User: The target is UPF0250 protein AMJ58_02220, from unclassified Gammaproteobacteria, possibly just one domain of it. The binder is a nanobody.

Target sequence: MSGHDDLFEFPCEFPIKVMGHDTEAFRSLTLAIVERHAGPLPATRISQRSSSRGRFLSMTYTITAQSRDQLDDIYRELSASGVVLVAL

Starting nanobody: QVQLQESGGGLVQAGGSLRLSCAASGTLRRVLHMGWYRQAPGKEREFVAAINFLGFLFYADSVKGRFTISRDNAKNTVYLQMNSLKPEDTAVYYCAVTILGKGSSDSDEYWGQGTQVTVSS

Co-folded model of the target and the binder:
Amino acid sequence: MSGHDDLFEFPCEFPIKVMGHDTEAFRSLTLAIVERHAGPLPATRISQRSSSRGRFLSMTYTITAQSRDQLDDIYRELSASGVVLVAL
Amino acid sequence: QVQLQESGGGLVQAGGSLRLSCAASGTLRRVLHMGWYRQAPGKEREFVAAINFLGFLFYADSVKGRFTISRDNAKNTVYLQMNSLKPEDTAVYYCAVTILGKGSSDSDEYWGQGTQVTVSS
């Protein structure tokens, strides 16, 4: 949907959404990955939502994305973490 | 501002294949991701597959190896190729697009009306 029509201009506010099982490892590792690339995030840039059954957790980390390469690196690490079922 | 039109659902025997299409029209700027969700009777809507603006592909564990998501940027269309279908794949399949909204942390979600997939044994 965005190949030759990519309209993202950097820097921009970008909401990184990850989903996984609701575990401390999921919460701590996903935050650590994002902060390693984007710097510390205040609580106002972190939100969460659980499923109606409480088995899954969605975390949204809103960063000021500096480049496509930065986002590529974040998504690659999230995907490789072993705790992320979906990264959107 | 975004309209989604799904097609390709139907009745198929177990082991068969279907290809779903989702054509997006309207204002398609700053699309974060596009994907497929499904809902069987009496169950919560569940994630199936998605492709984000960077080209990363994501699949639910239950469909890995059987389903393939792809896109055609020229047509603003995303596809779901469903192979080796099982009766438990029976559901209404929804296309969804998420676009970065006006606010710094906002996003807008647009959903199709859904297409029925029924897999008979």

Where is the site?

Advisor: It spans the target's loop residues L7 and F8, strand residues including E13, F14, P15 and V86 to L88, and helical residues from R68 to S79. Numbering runs sequentially along each chain, not by an antibody scheme. All structures and outcomes here are model predictions, plausible but not verified by measurement.

User: The first design makes two nanobody edits, N52→I in CDR2 and S107→T in CDR3. N52 grazes the target's Y75 and A87, while S107 has no steady contact. What happens?

Advisor: Computed binding goes up, making this the best design so far. I52 packs against the target's Y75 and L88, and T107 brushes its P15. A hydrophobic side chain probably suits that greasy patch better than an amide, though neither edit can be credited alone.

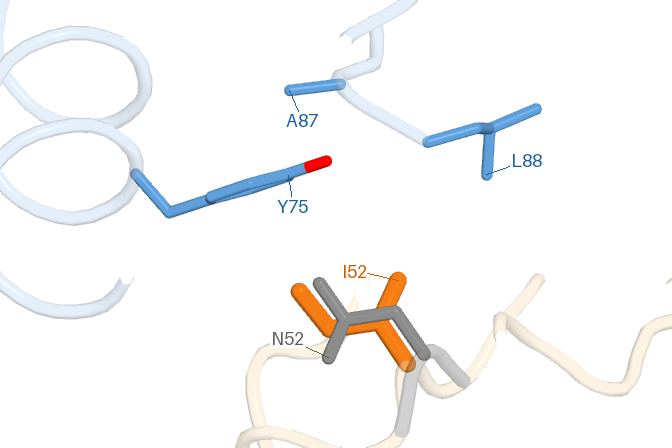
N52→I beside the target's Y75, A87 and L88, with the old side chain gray, the new one orange and target residues blue. Throughout, dashed lines are the polar contacts of just the one model drawn; the description keeps to bonds found in a majority of the models.

User: Building on that, what about R29→V with L32→F in CDR1? R29 rests on the target's L7, and L32 on its F8 and F14.

Advisor: The calculation disfavors the pair, so it is dropped. F32 still meets both target rings, but V29 has no steady contact, the pose shifts, and the binder's R30 leaves the target's F8. Either lost reach at 29 or added bulk at 32 could be responsible.

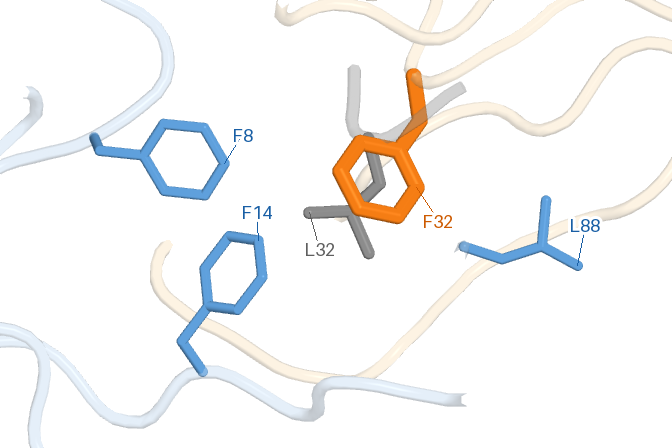
L32→F with the target's F8, F14 and L88.

User: The binder's I52 lies against the target's Y75 and L88. How does I52→L fare?

Advisor: Computed binding is about the same, and isoleucine stays. Leucine keeps the target's Y75 but not L88, which suggests some freedom in the shape of an aliphatic side chain here.

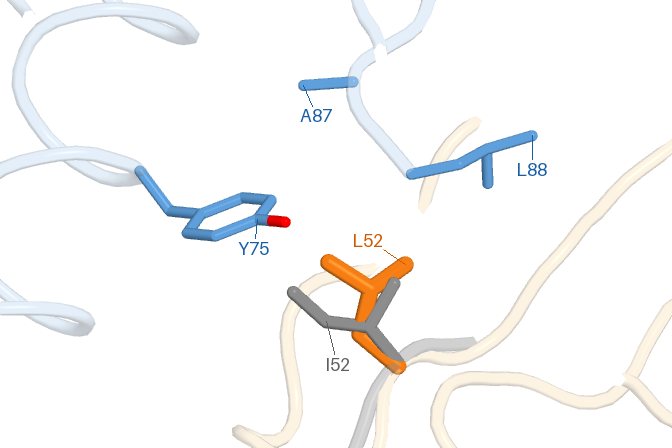
I52→L with the target's Y75, A87 and L88.

User: And R30→A with F53→L? R30, in CDR1, packs against the target's L7 and F8. F53, in CDR2, contacts its F8 and F14 and makes a backbone hydrogen bond with its R68.

Advisor: This is predicted to weaken binding greatly, and both edits are discarded. The model cannot place the nanobody with confidence, so there are no new contacts to read. Shrinking two side chains that share the target's F8 may remove too much support.

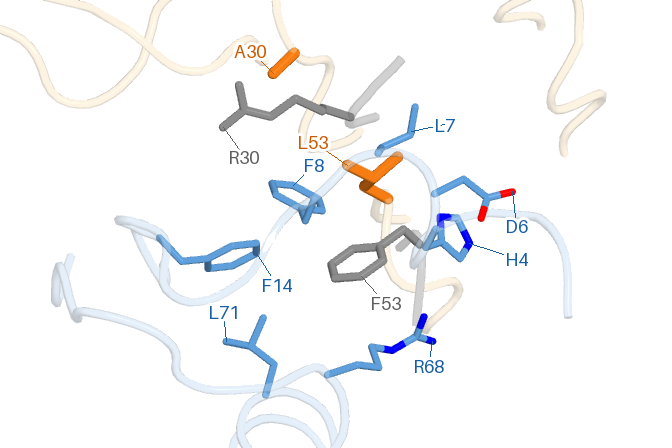
F53→L and R30→A near the target's L7, F8, F14 and R68.

User: Suppose R29→P is paired with Y59→E in CDR2. R29 leans on the target's L7, and Y59 just reaches its L85.

Advisor: Computed binding goes down, so neither is kept. P29 only skims the target's L7, and E59 makes no lasting contact. Both lose touch with a leucine, and proline may also constrain the loop, but their effects cannot be separated.

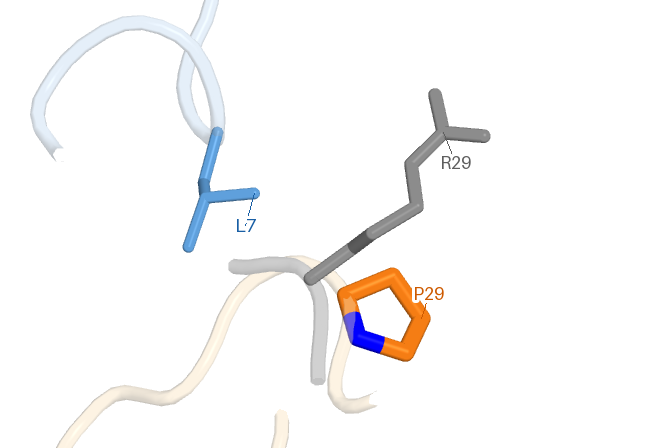
R29→P beside the target's L7.

User: What does I52→H do, where isoleucine meets the target's Y75 and L88?

Advisor: It is strongly disfavored by the calculation, and I52 remains. Histidine touches the same two residues, so the contacts alone don't explain the drop. Since leucine is tolerated, a polar, rigid ring probably suits this patch less well than an aliphatic chain.

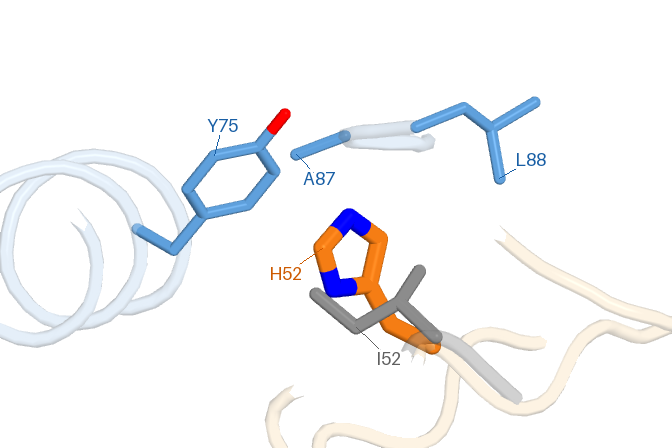
I52→H with the target's Y75, A87 and L88.

User: Take F58→L in CDR2 with S104→T in CDR3. F58 covers the target's S79, V86 and A87, while S104 grazes its E13.

Advisor: Computed binding falls sharply, and the pair is set aside. L58 only brushes the target's A87 and L88, and T104 still grazes E13. The pose moves, and the binder's F56 loses the target's Y75 and R76. Losing the broad ring at 58 is the likelier cause, though that edit is not isolated.

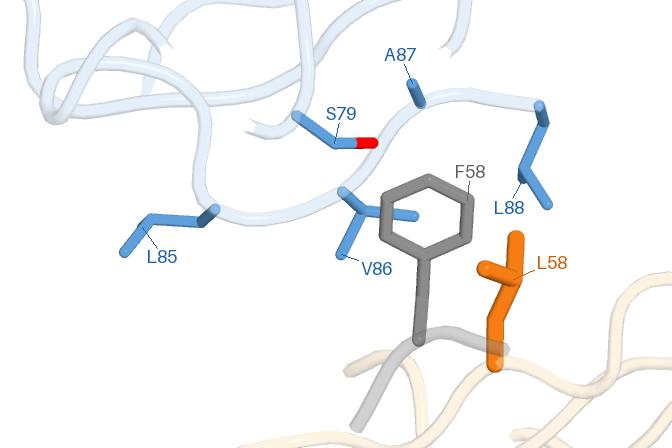
F58→L with the target's S79, V86, A87 and L88.

User: In CDR2, L54 sits against the target's R68, L71, D72 and Y75. What comes of L54→R?

Advisor: A large weakening of binding is predicted, so leucine stays. R54 forms a salt bridge with the target's D72, but it brings its positive charge close to R68 and gives up L71 and Y75. Repulsion and lost hydrophobic packing probably outweigh the new ion pair.

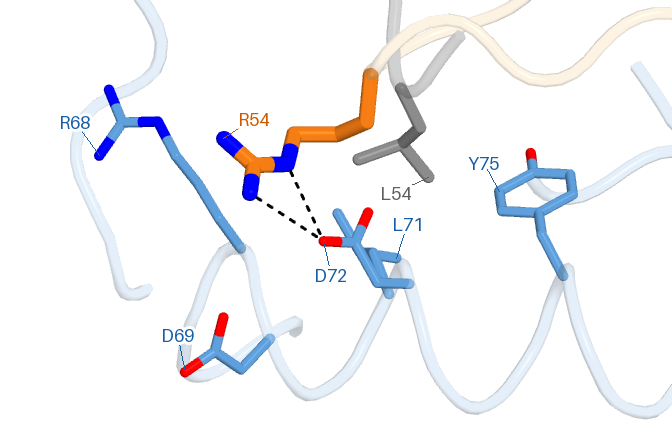
L54→R among the target's R68, L71, D72 and Y75.

User: How about V31→I in CDR1? The valine makes only light contact with the target's F8.

Advisor: The calculation sees little difference, and V31 is retained. Isoleucine touches the target's F8 just as lightly, so the extra carbon seems to find nothing to fill.

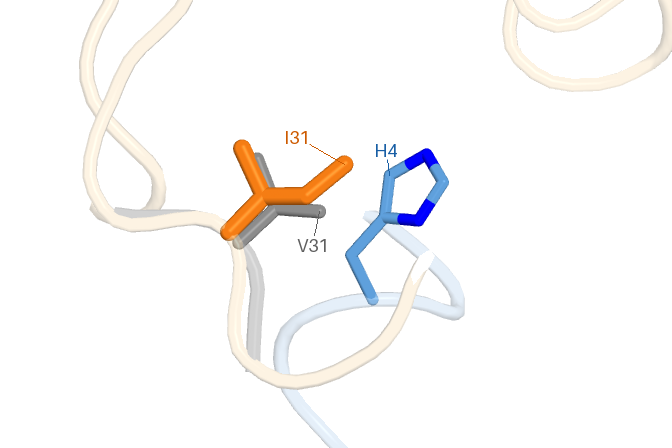
V31→I with the target's H4.

User: What about F53→L alone? The phenylalanine has the target's F8 and F14, plus that backbone hydrogen bond with R68.

Advisor: Computed binding drops steeply, and the edit is not kept. L53 touches the target's F8, F14, L71 and Y75, but the hydrogen bond is gone. The binder's L54 also loses the target's L71 and Y75, and its R30 loses L7. The ring may hold its neighbors in place, and replacing it is costly even without R30→A.

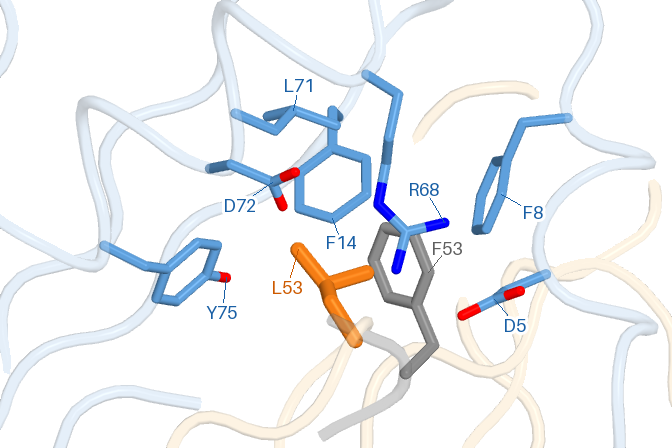
F53→L among the target's F8, F14, R68, L71 and Y75.

User: And F53→N, replacing the same ring against the target's F8 and F14?

Advisor: The calculation disfavors it heavily, and F53 stays. No reliable pose emerges. Together with the leucine result, this suggests that the target's two phenylalanines call for a large aromatic partner.

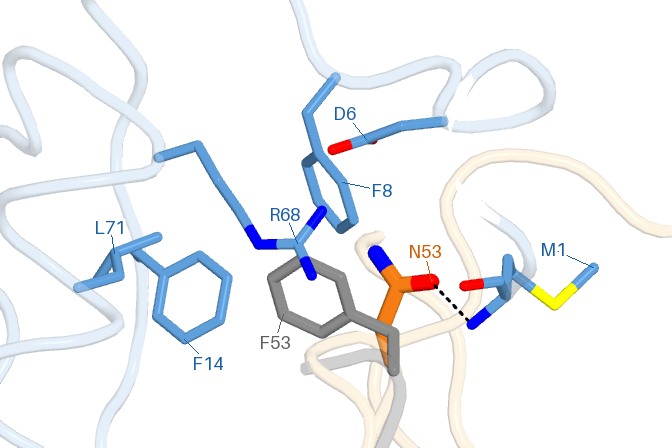
F53→N near the target's F8, F14, R68 and L71.

User: F56, in CDR2, lies on the target's Y75 and R76. What is the effect of F56→Y?

Advisor: Computed binding holds roughly level, so the best design so far keeps F56. Tyrosine preserves the packing and hydrogen bonds to both the side chain and backbone of the target's D72. Those bonds may merely repay the cost of taking polar groups out of water.

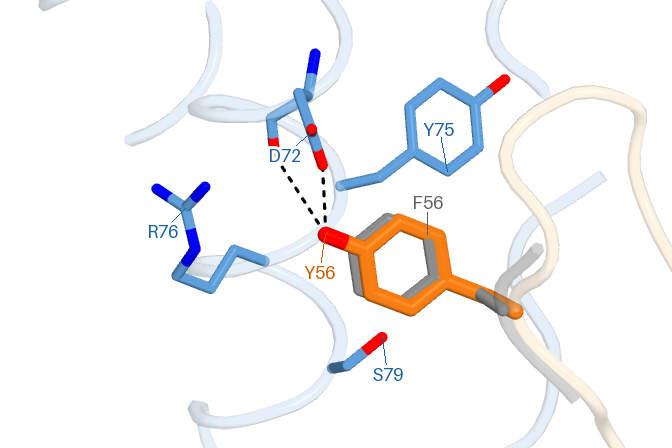
F56→Y with the target's D72, Y75, R76 and S79.

User: What does L32→F do by itself, where leucine contacts the target's F8 and F14?

Advisor: It is predicted to weaken binding severely and is discarded. F32 has no steady contact, the pose shifts, and the binder's R29 and R30 lose the target's L7 and F8, respectively. The ring is probably a poor fit for the space leucine occupies.

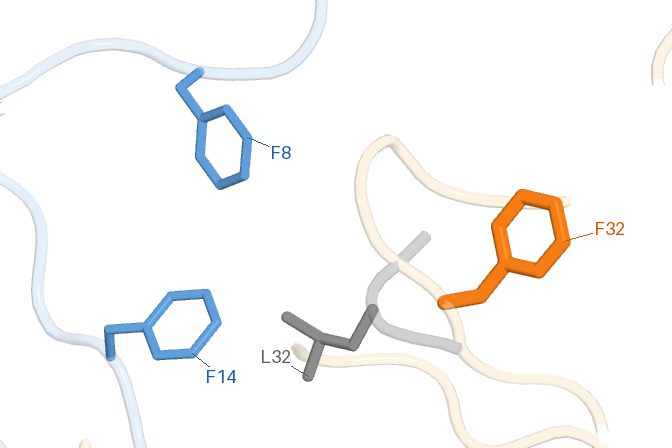
L32→F beside the target's F8 and F14.

User: In CDR3, consider S104→K with S105→G. S104 grazes the target's E13, and S105 its E13, P15 and T62.

Advisor: The calculation favors this pair, and both edits join the best design so far. K104 lightly touches the target's E13 and T62, and G105 keeps serine's faint contacts. So small a change in contacts explains little. Lysine may be attracted to E13, or glycine may relax the loop, but neither edit is isolated.

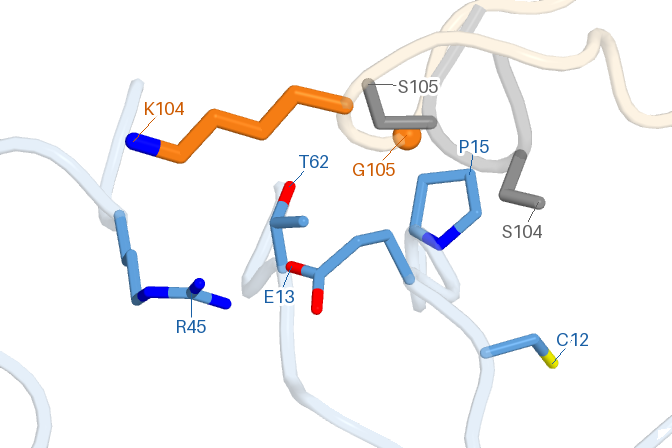
S104→K and S105→G near the target's E13, P15 and T62.

User: In that design, F56 packs against the target's D72, Y75 and R76. How does F56→M do?

Advisor: It is predicted to strengthen binding, so M56 is carried forward. Methionine packs only on the target's Y75, while contact with the target's L71 passes from the binder's L54 to F53. A flexible chain may let CDR2 settle better than either ring does, though the contacts don't establish that.

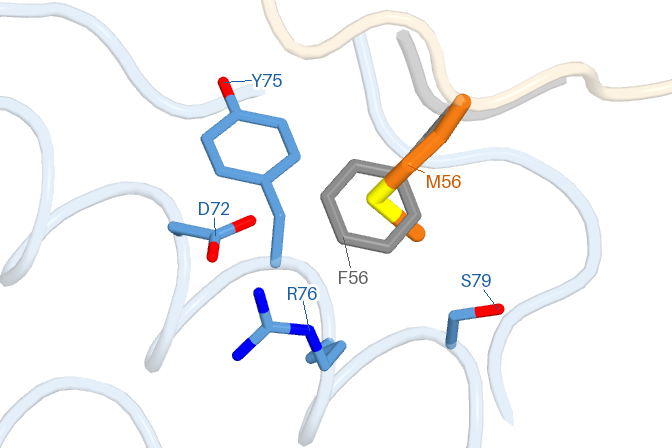
F56→M with the target's D72, Y75, R76 and S79.

User: What about L32→F with G105→Y? L32 meets the target's F8 and F14, and G105 brushes its E13, P15 and T62.

Advisor: Computed binding goes far down, and neither edit is adopted. F32 keeps both target rings, Y105 packs on the target's T62, and the binder's E109 gains a salt bridge to the target's K17. These contacts don't account for the loss. L32→F is disfavored alone too, so tyrosine's share is unclear.

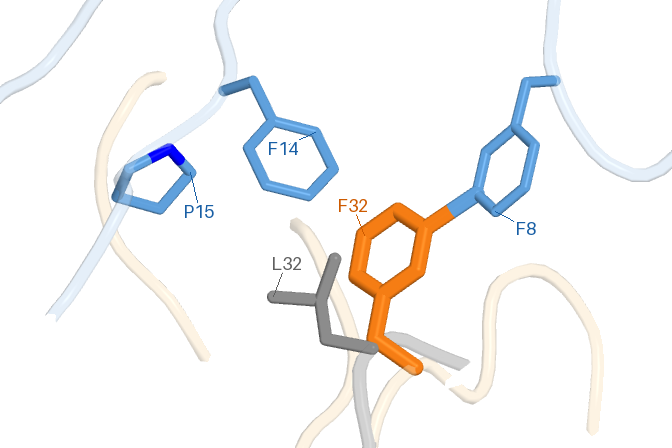
L32→F with the target's F8, F14 and P15.

User: Which design is best overall?

Advisor: The one carrying N52→I, F56→M, S104→K, S105→G and S107→T. Its computed binding is far above that of the starting nanobody, and its interface is predicted with confidence.

Final nanobody: QVQLQESGGGLVQAGGSLRLSCAASGTLRRVLHMGWYRQAPGKEREFVAAIIFLGMLFYADSVKGRFTISRDNAKNTVYLQMNSLKPEDTAVYYCAVTILGKGKGDTDEYWGQGTQVTVSS

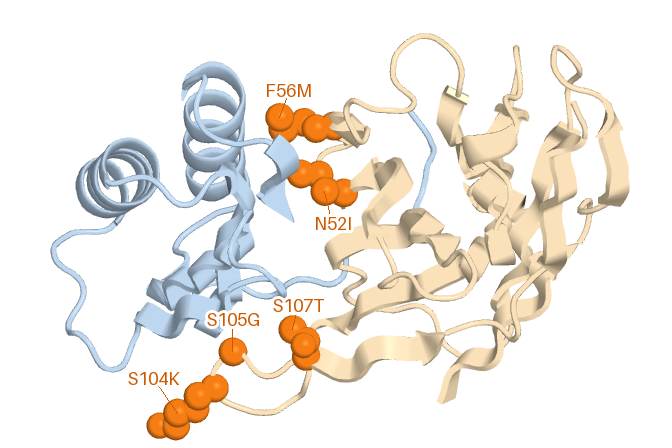
The final complex, with the target pale blue, the binder pale orange and side chains that differ from the start as orange spheres.

User: So what does this target want from a binder?

Advisor: The predictions favor a mainly hydrophobic interface with closely fitted side chains. Against the target's F8 and F14, they favor an aromatic ring at binder position 53 and leucine at 32, with the binder's R30 and L100 also covering F8. Around the target's Y75, they favor isoleucine or leucine at 52, leucine at 54 and flexible methionine at 56. The binder's F58, F47 and H33 cover the target's V86 to L88, and the ring at 58 appears worth keeping. Near the target's E13, the binder's K104 and G105 are favored as a pair.

The predictions argue against phenylalanine at 32, histidine at 52, a smaller side chain at 53, and arginine at 54 beside the target's R68. A new hydrogen bond or salt bridge is not in itself enough to raise computed binding here.